How does a small helical protein grip a β-sheet where greasy methionines and aromatic rings lie among arginines, acidic groups and other polar side chains? That is the problem posed by this site on a SnoaL-like protein from Pseudonocardiaceae. Every structure here, and every gain, loss or tie, is a computational estimate rather than a measurement.

Target sequence: MTTLGERFARALAAKDEEGVRAVTAPDVNFRAMTPGRFWEAASHEDLVDILFANWLEPSDEVVALVSVSDGEVSTRRHVTYRLHLRNADGDSLMEQQMYYDVVGDRISWARVMCSGFVRT

Starting minibinder, 63 residues: SPAVEAEQKGAAQFIIGDSQYMLRIYMELGKGSKKKQKENAEMLAKFTLNLIKETAEKIAAAN

Here is the predicted structure of the unmutated complex.
Amino acid sequence: MTTLGERFARALAAKDEEGVRAVTAPDVNFRAMTPGRFWEAASHEDLVDILFANWLEPSDEVVALVSVSDGEVSTRRHVTYRLHLRNADGDSLMEQQMYYDVVGDRISWARVMCSGFVRT
Amino acid sequence: SPAVEAEQKGAAQFIIGDSQYMLRIYMELGKGSKKKQKENAEMLAKFTLNLIKETAEKIAAAN
């Protein structure tokens, strides 16, 4: 069975809002950092807005989910994923590291560090 | 390769008890002045330290 972290990464790469909601708690405790900015969401609806209205906008094409690597240390889970992106500025690589907890077969707590769009 | 060099910003590792945690940190410091890049690095350090603290607190609570 695939992990919730891998399912999250695949939903993100597919711009699949329902997929993101399906693997996250309605009241998920989410925080993240992109270059120069902190982000917070206290619901998976607000999380979806961050992901698809702010981070991966309609003009950002996800060419490929290049890699997914997950693990667990003690009770804290971890997933790293890389996306090949394309937009008007050209091709980029984005890497995110997500540390997360699971309650009731859903991600209840998450912290994401994002590389930003690194031109390739 | 140039792409690998551009993608890496640093890594942090900490150990709690007999456990080992690895935080891989890769983030561009952003565009702008050296002052702005330093501010971004300080924000990253703050975020990372808080994540380490939250993880340590979780592990302590589980034991």

All edits are to the binder, and each variant is compared with the parent, the best design so far.

Problem: What do p.Met27Leu and p.Phe47Leu do together?

Solution: The variant scores about level with the parent, which stays. In the first helix, Leu27 trades the target's Met33–Pro35 stretch for Glu95, Met113 and Ser115. In the second, Leu47 keeps only target Met33 and Met113 from the ring's broad footprint. New contacts elsewhere may offset that loss.

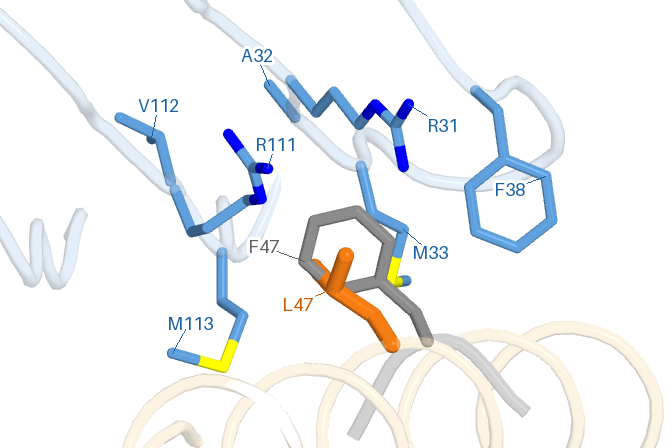
Close-up of p.Phe47Leu, with the old side chain gray, the new one orange and target residues, including Met33, Phe38 and Met113, blue. These views use one predicted model apiece and draw its polar contacts as dashes; the text follows the consensus of the predictions, so the two can differ.

Problem: How does p.Arg24His with p.Glu54Tyr fare?

Solution: It scores far below the parent and cannot be placed reliably. Binder Arg24 loses a potentially repulsive charge near target Arg82, but tyrosine cannot replace Glu54's salt bridges to target Arg31 and Arg111, probably the greater cost.

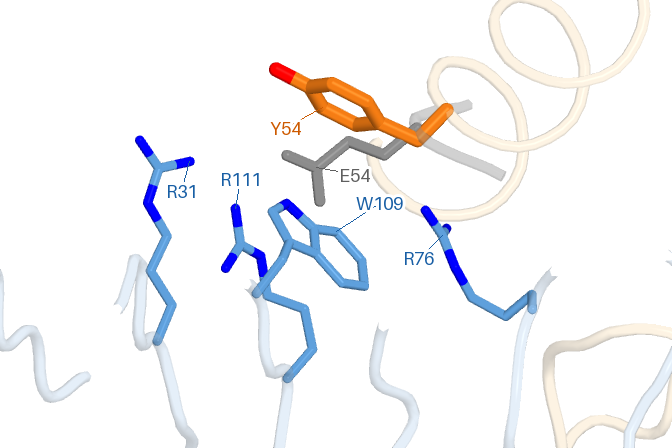
p.Glu54Tyr laid onto the parent's pose, near target Arg31, Trp109 and Arg111.

Problem: What follows from p.Gln13Glu, p.Tyr21His, p.Glu28Pro and p.Phe47Leu?

Solution: This is a much poorer predicted binder, with no dependable binding geometry. Proline may distort the first helix where Glu28 makes a backbone hydrogen bond with target Ser115, although the edits' effects cannot be separated.

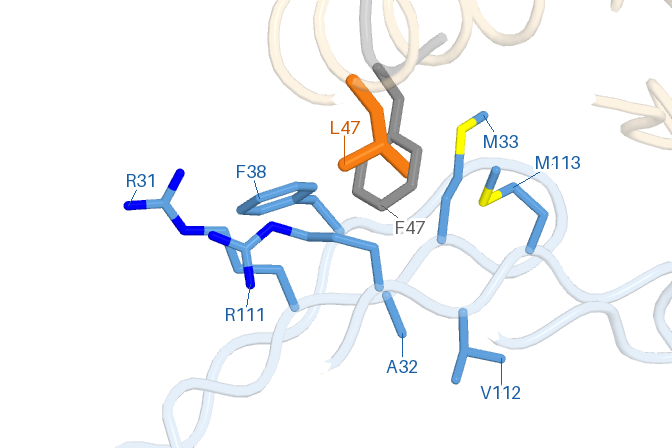
p.Phe47Leu among target Met33, Phe38, Arg111 and Met113.

Problem: What happens with p.Leu51Gln and p.Glu54Leu?

Solution: The variant comes out far behind in the prediction, its position uncertain. It puts a polar amide where Leu51 rests against target Tyr99 and Arg111, and a hydrocarbon where Glu54 meets the target's arginines. Both are plausible mismatches.

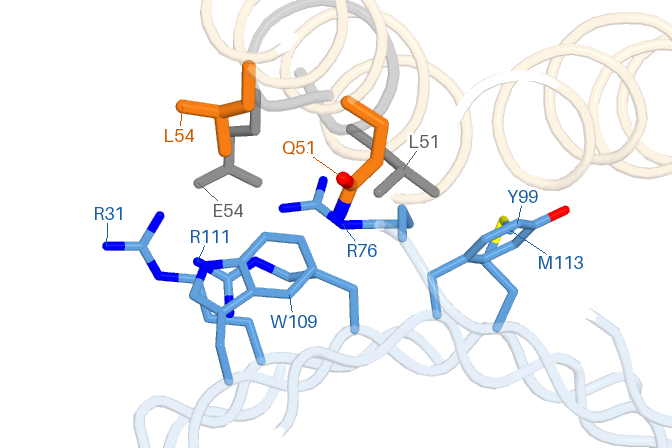
p.Leu51Gln and p.Glu54Leu overlaid on the parent's pose, near target Arg31, Tyr99 and Arg111.

Problem: What does p.Leu51Ala do alone?

Solution: It scores below the parent. Alanine still reaches target Arg111 but loses Tyr99, and binder Glu54 loses its bridge to target Arg31. Leucine's bulk seems useful here.

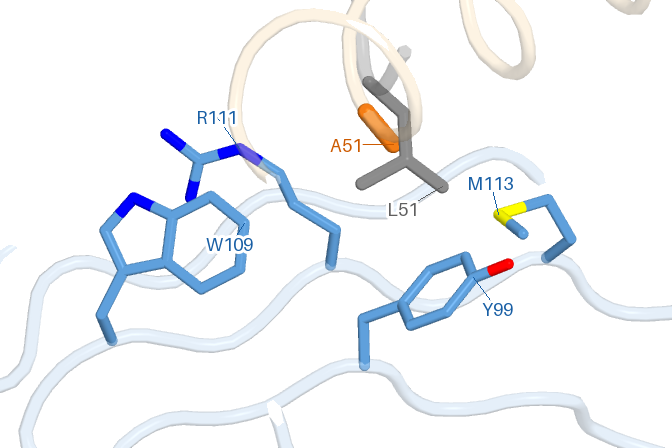
p.Leu51Ala beside target Tyr99 and Arg111.

Problem: How do p.Glu7Trp, p.Phe47Ile, p.Leu51Pro and p.Glu54Asp combine?

Solution: The variant is predicted to bind far more weakly, and no trustworthy complex emerges. The second helix loses its ring, takes a proline and has its acid shortened; any of these could be responsible.

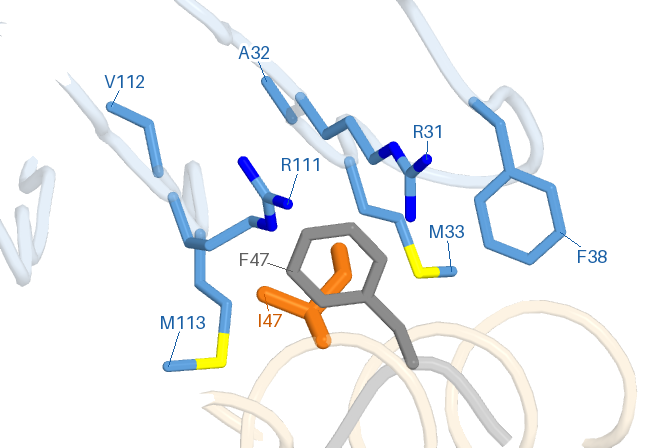
p.Phe47Ile laid onto the parent's pose, among target Met33, Phe38 and Met113.

Problem: What about p.Ala6Arg, p.Leu44Ala, p.Leu51Val and p.Glu54Asn?

Solution: The set scores far below the parent, without a clear placement. Smaller side chains may loosen the fit against target Met33 and Tyr99, while neutral Asn54 cannot form salt bridges.

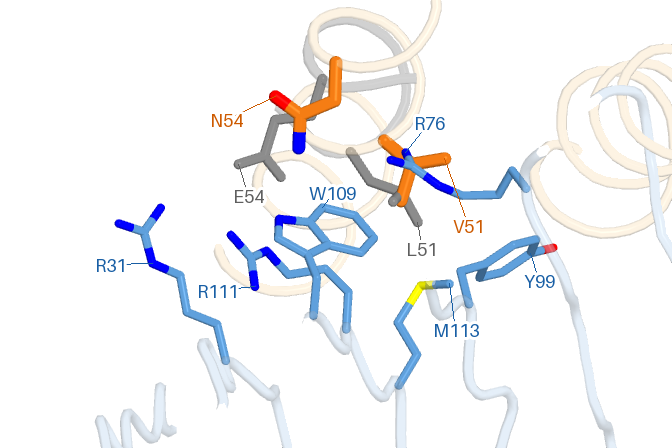
p.Glu54Asn and p.Leu51Val overlaid on the parent's pose, near target Arg31, Tyr99 and Arg111.

Problem: What is the effect of p.Met22Val?

Solution: The variant comes out ahead in the prediction and becomes the parent. Met22's backbone hydrogen bond to target Tyr99 disappears, and Val22 only grazes target Val73, so local contacts do not explain the gain. It may arise elsewhere: binder Leu23 now meets target Val73, and binder Asn40 engages target Pro35 and Gly36.

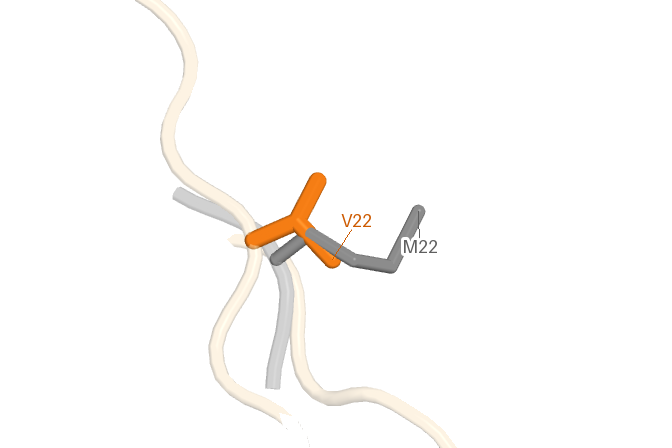
p.Met22Val, with the old binder laid onto the new pose and no target residue near enough to draw.

Problem: Where do p.Met27Tyr, p.Gly30Asn, p.Leu44Lys and p.Phe47Gln lead?

Solution: They give a far poorer predicted binder whose docking is unresolved. Binder Leu44 and Phe47 both cover target Met33 and Met113, a greasy patch that probably accommodates lysine and glutamine badly.

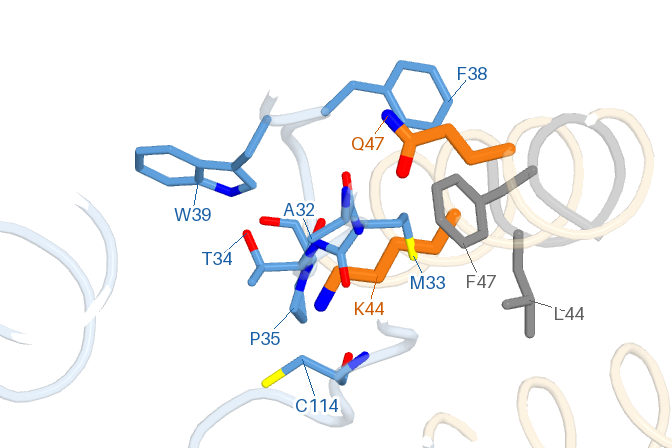
p.Phe47Gln and p.Leu44Lys laid onto the parent's pose, near target Met33, Pro35 and Phe38.

Problem: How do p.Asn40Tyr, p.Leu44Met, p.Thr48Ile and p.Leu51Val fare?

Solution: Together they score below the parent. Tyr40 exchanges a hydrogen bond to the target's Gly36 backbone for one to Cys114, Ile48 settles against target Met113, and Met44 and Val51 keep their predecessors' partners. The contacts offer no clear cause.

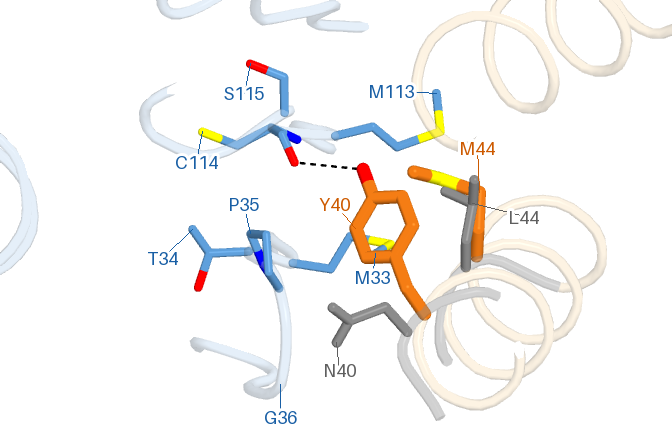
p.Asn40Tyr and p.Leu44Met beside target Met33, Pro35, Met113 and Cys114.

Problem: What does the charge reversal p.Lys46Glu do?

Solution: Predicted binding is about unchanged, and the parent stays. Either side chain lies against target Phe38, suggesting that this contact depends on the carbon stem more than the charge.

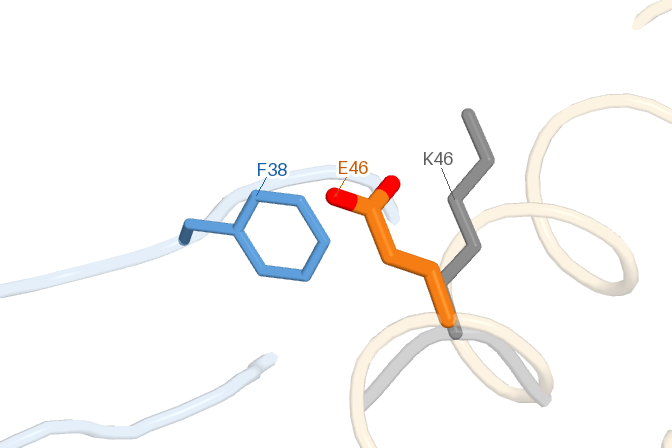
p.Lys46Glu beside target Phe38.

Problem: What comes of p.Glu54Met alone?

Solution: The variant falls far behind in the prediction and finds no convincing position. The parent's Glu54 lies against target Trp109 and pairs with Arg111. Methionine offers similar length without charge, so the carboxylate appears to be what matters.

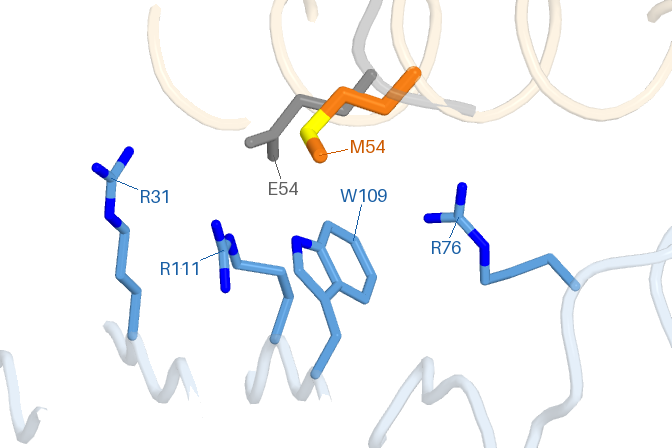
p.Glu54Met near target Arg31, Trp109 and Arg111.

Problem: And p.Phe47Leu alone?

Solution: It is predicted to bind more weakly. Leucine retains target Met33, Phe38 and Met113 but loses Arg31, Ala32, Arg111 and Val112. A flat ring apparently spans the sheet better; the earlier tie may reflect compensation by p.Met27Leu or the different parent.

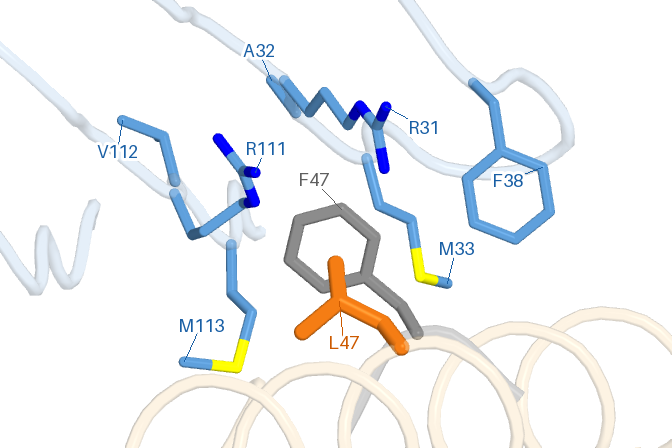
p.Phe47Leu against target Arg31–Met33, Phe38 and Arg111–Met113.

Problem: What results from p.Val22Met with p.Leu49Gln?

Solution: The variant scores far above the parent and replaces it. The binder shifts, and Met22 nestles against target Gln97, Met113, Cys114 and Ser115, while binder Glu7 and Phe14 gain target Ser74 and His78, respectively. Since Met22 restores the starting residue, only Gln49 distinguishes this design from the start. It has no steady target contact, so its effect is presumably indirect, perhaps through how the helices sit together.

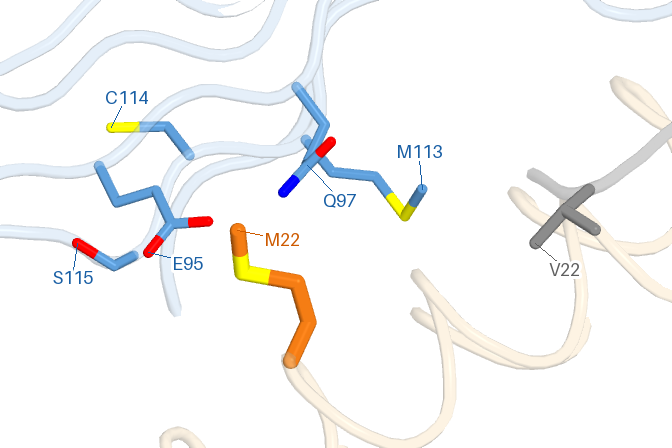
p.Val22Met, with the old binder laid onto the new pose, near target Gln97 and Met113–Ser115.

Problem: What do p.Glu7Phe, p.Asp18Ile, p.Tyr21Phe and p.Leu51Glu bring?

Solution: Predicted binding is much weaker. The binder shifts again, and the edited first-helix residues lose their hydrogen bonds to target Ser74, His78, Tyr99 and Glu95. New nonpolar contacts, and salt bridges from Glu51 to target Arg31 and Arg111, apparently fail to compensate.

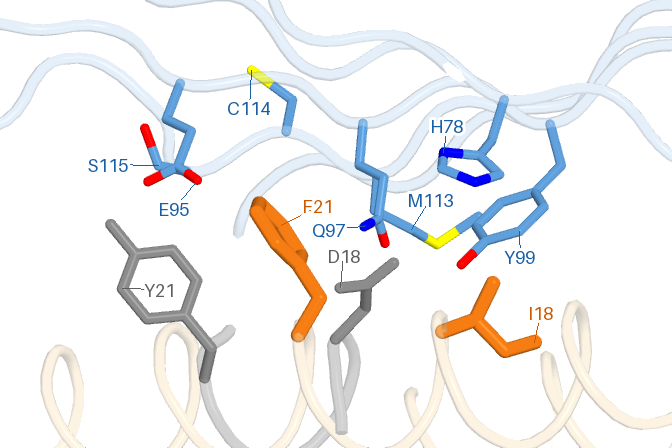
p.Tyr21Phe and p.Asp18Ile near target His78, Glu95, Gln97 and Tyr99.

Problem: How does p.Ile59Glu compare?

Solution: It roughly ties in the prediction and is not kept. Glu59 preserves the contact with target Ser74 and adds a hydrogen bond, which may merely replace one to water.

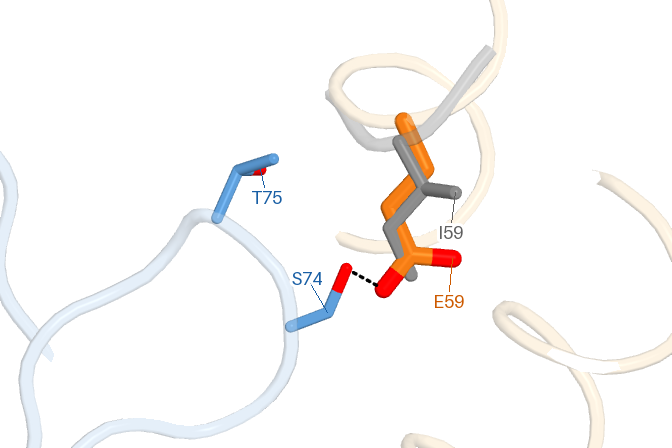
p.Ile59Glu beside target Ser74 and Thr75.

Problem: What happens with p.Asp18Gln, p.Tyr21His, p.Met22Tyr and p.Lys58Gln?

Solution: The variant is predicted to bind more tightly and becomes the parent. Tyr22 keeps methionine's partners and adds hydrogen bonds to target Glu95 and the Gln97 backbone. Gln18 bonds to target Gln97 instead of His78 and Tyr99, while His21 preserves the bond to target Glu95. Gln58 trades a salt bridge with target Asp101 for hydrogen bonds to Thr75. Better polar matching may explain the gain, but no edit can be credited alone.

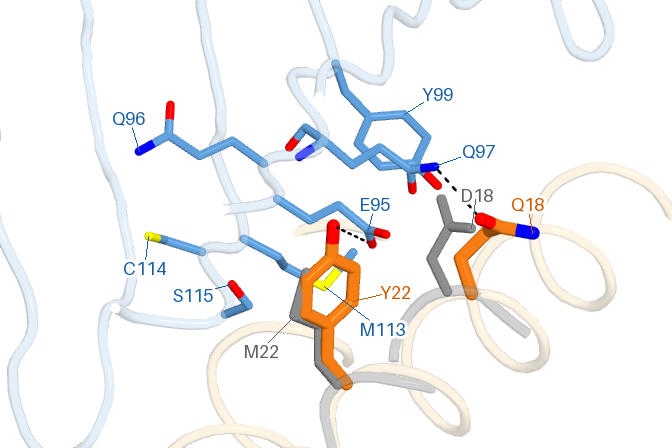
p.Met22Tyr and p.Asp18Gln near target Glu95, Gln97, Tyr99 and Met113.

Problem: What does p.Leu29Phe do?

Solution: It scores about the same, so the parent stays. The ring keeps target Pro35 and also reaches Gly116 and Val118, but these loop contacts seem to add little as binder Tyr22 and Tyr26 adjust theirs.

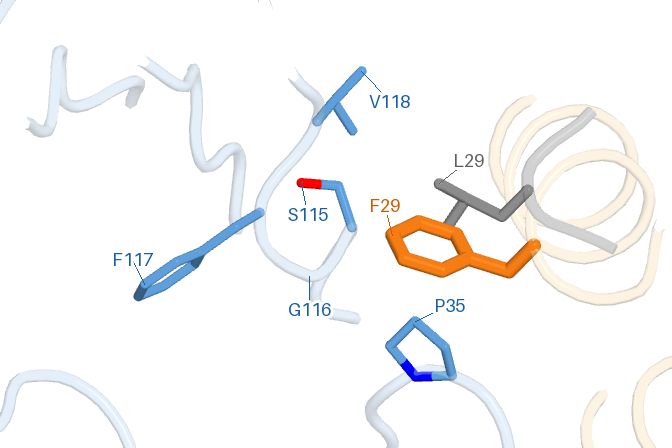
p.Leu29Phe near target Pro35, Gly116 and Val118.

The best design carries p.Asp18Gln, p.Tyr21His, p.Met22Tyr, p.Leu49Gln and p.Lys58Gln. It is a far better predicted binder than the start, with a confidently modelled interface.

Final sequence: SPAVEAEQKGAAQFIIGQSQHYLRIYMELGKGSKKKQKENAEMLAKFTQNLIKETAEQIAAAN

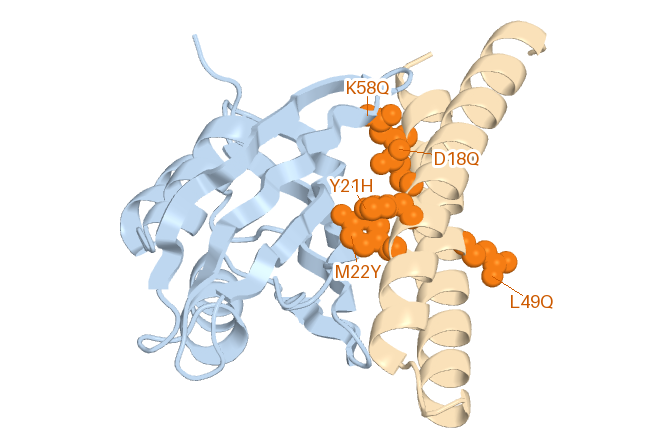
The final complex, with the target pale blue, the binder pale orange and side chains that differ from the start as orange spheres.

On the binder's second helix, the predictions favor a broad ring at 47 over target Met33, Phe38 and Met113, leucine at 51 against target Tyr99, and glutamate at 54 paired with target Arg111. Glutamine is favored over leucine at 49 despite making no steady contact. The preferred combination also has tyrosine at 22 and hydrogen-bonding side chains at 18, 21 and 58, facing target Gln97, Glu95 and Thr75.

The predictions argue against removing the charge at 54 or shrinking 47 or 51. With less certainty, because the edits come in groups, they also discourage helical prolines, polar residues over the target's methionines and hydrophobic replacements for the first helix's hydrogen-bonding groups. Extra loop contacts from binder positions 29 and 59 bring no clear predicted gain.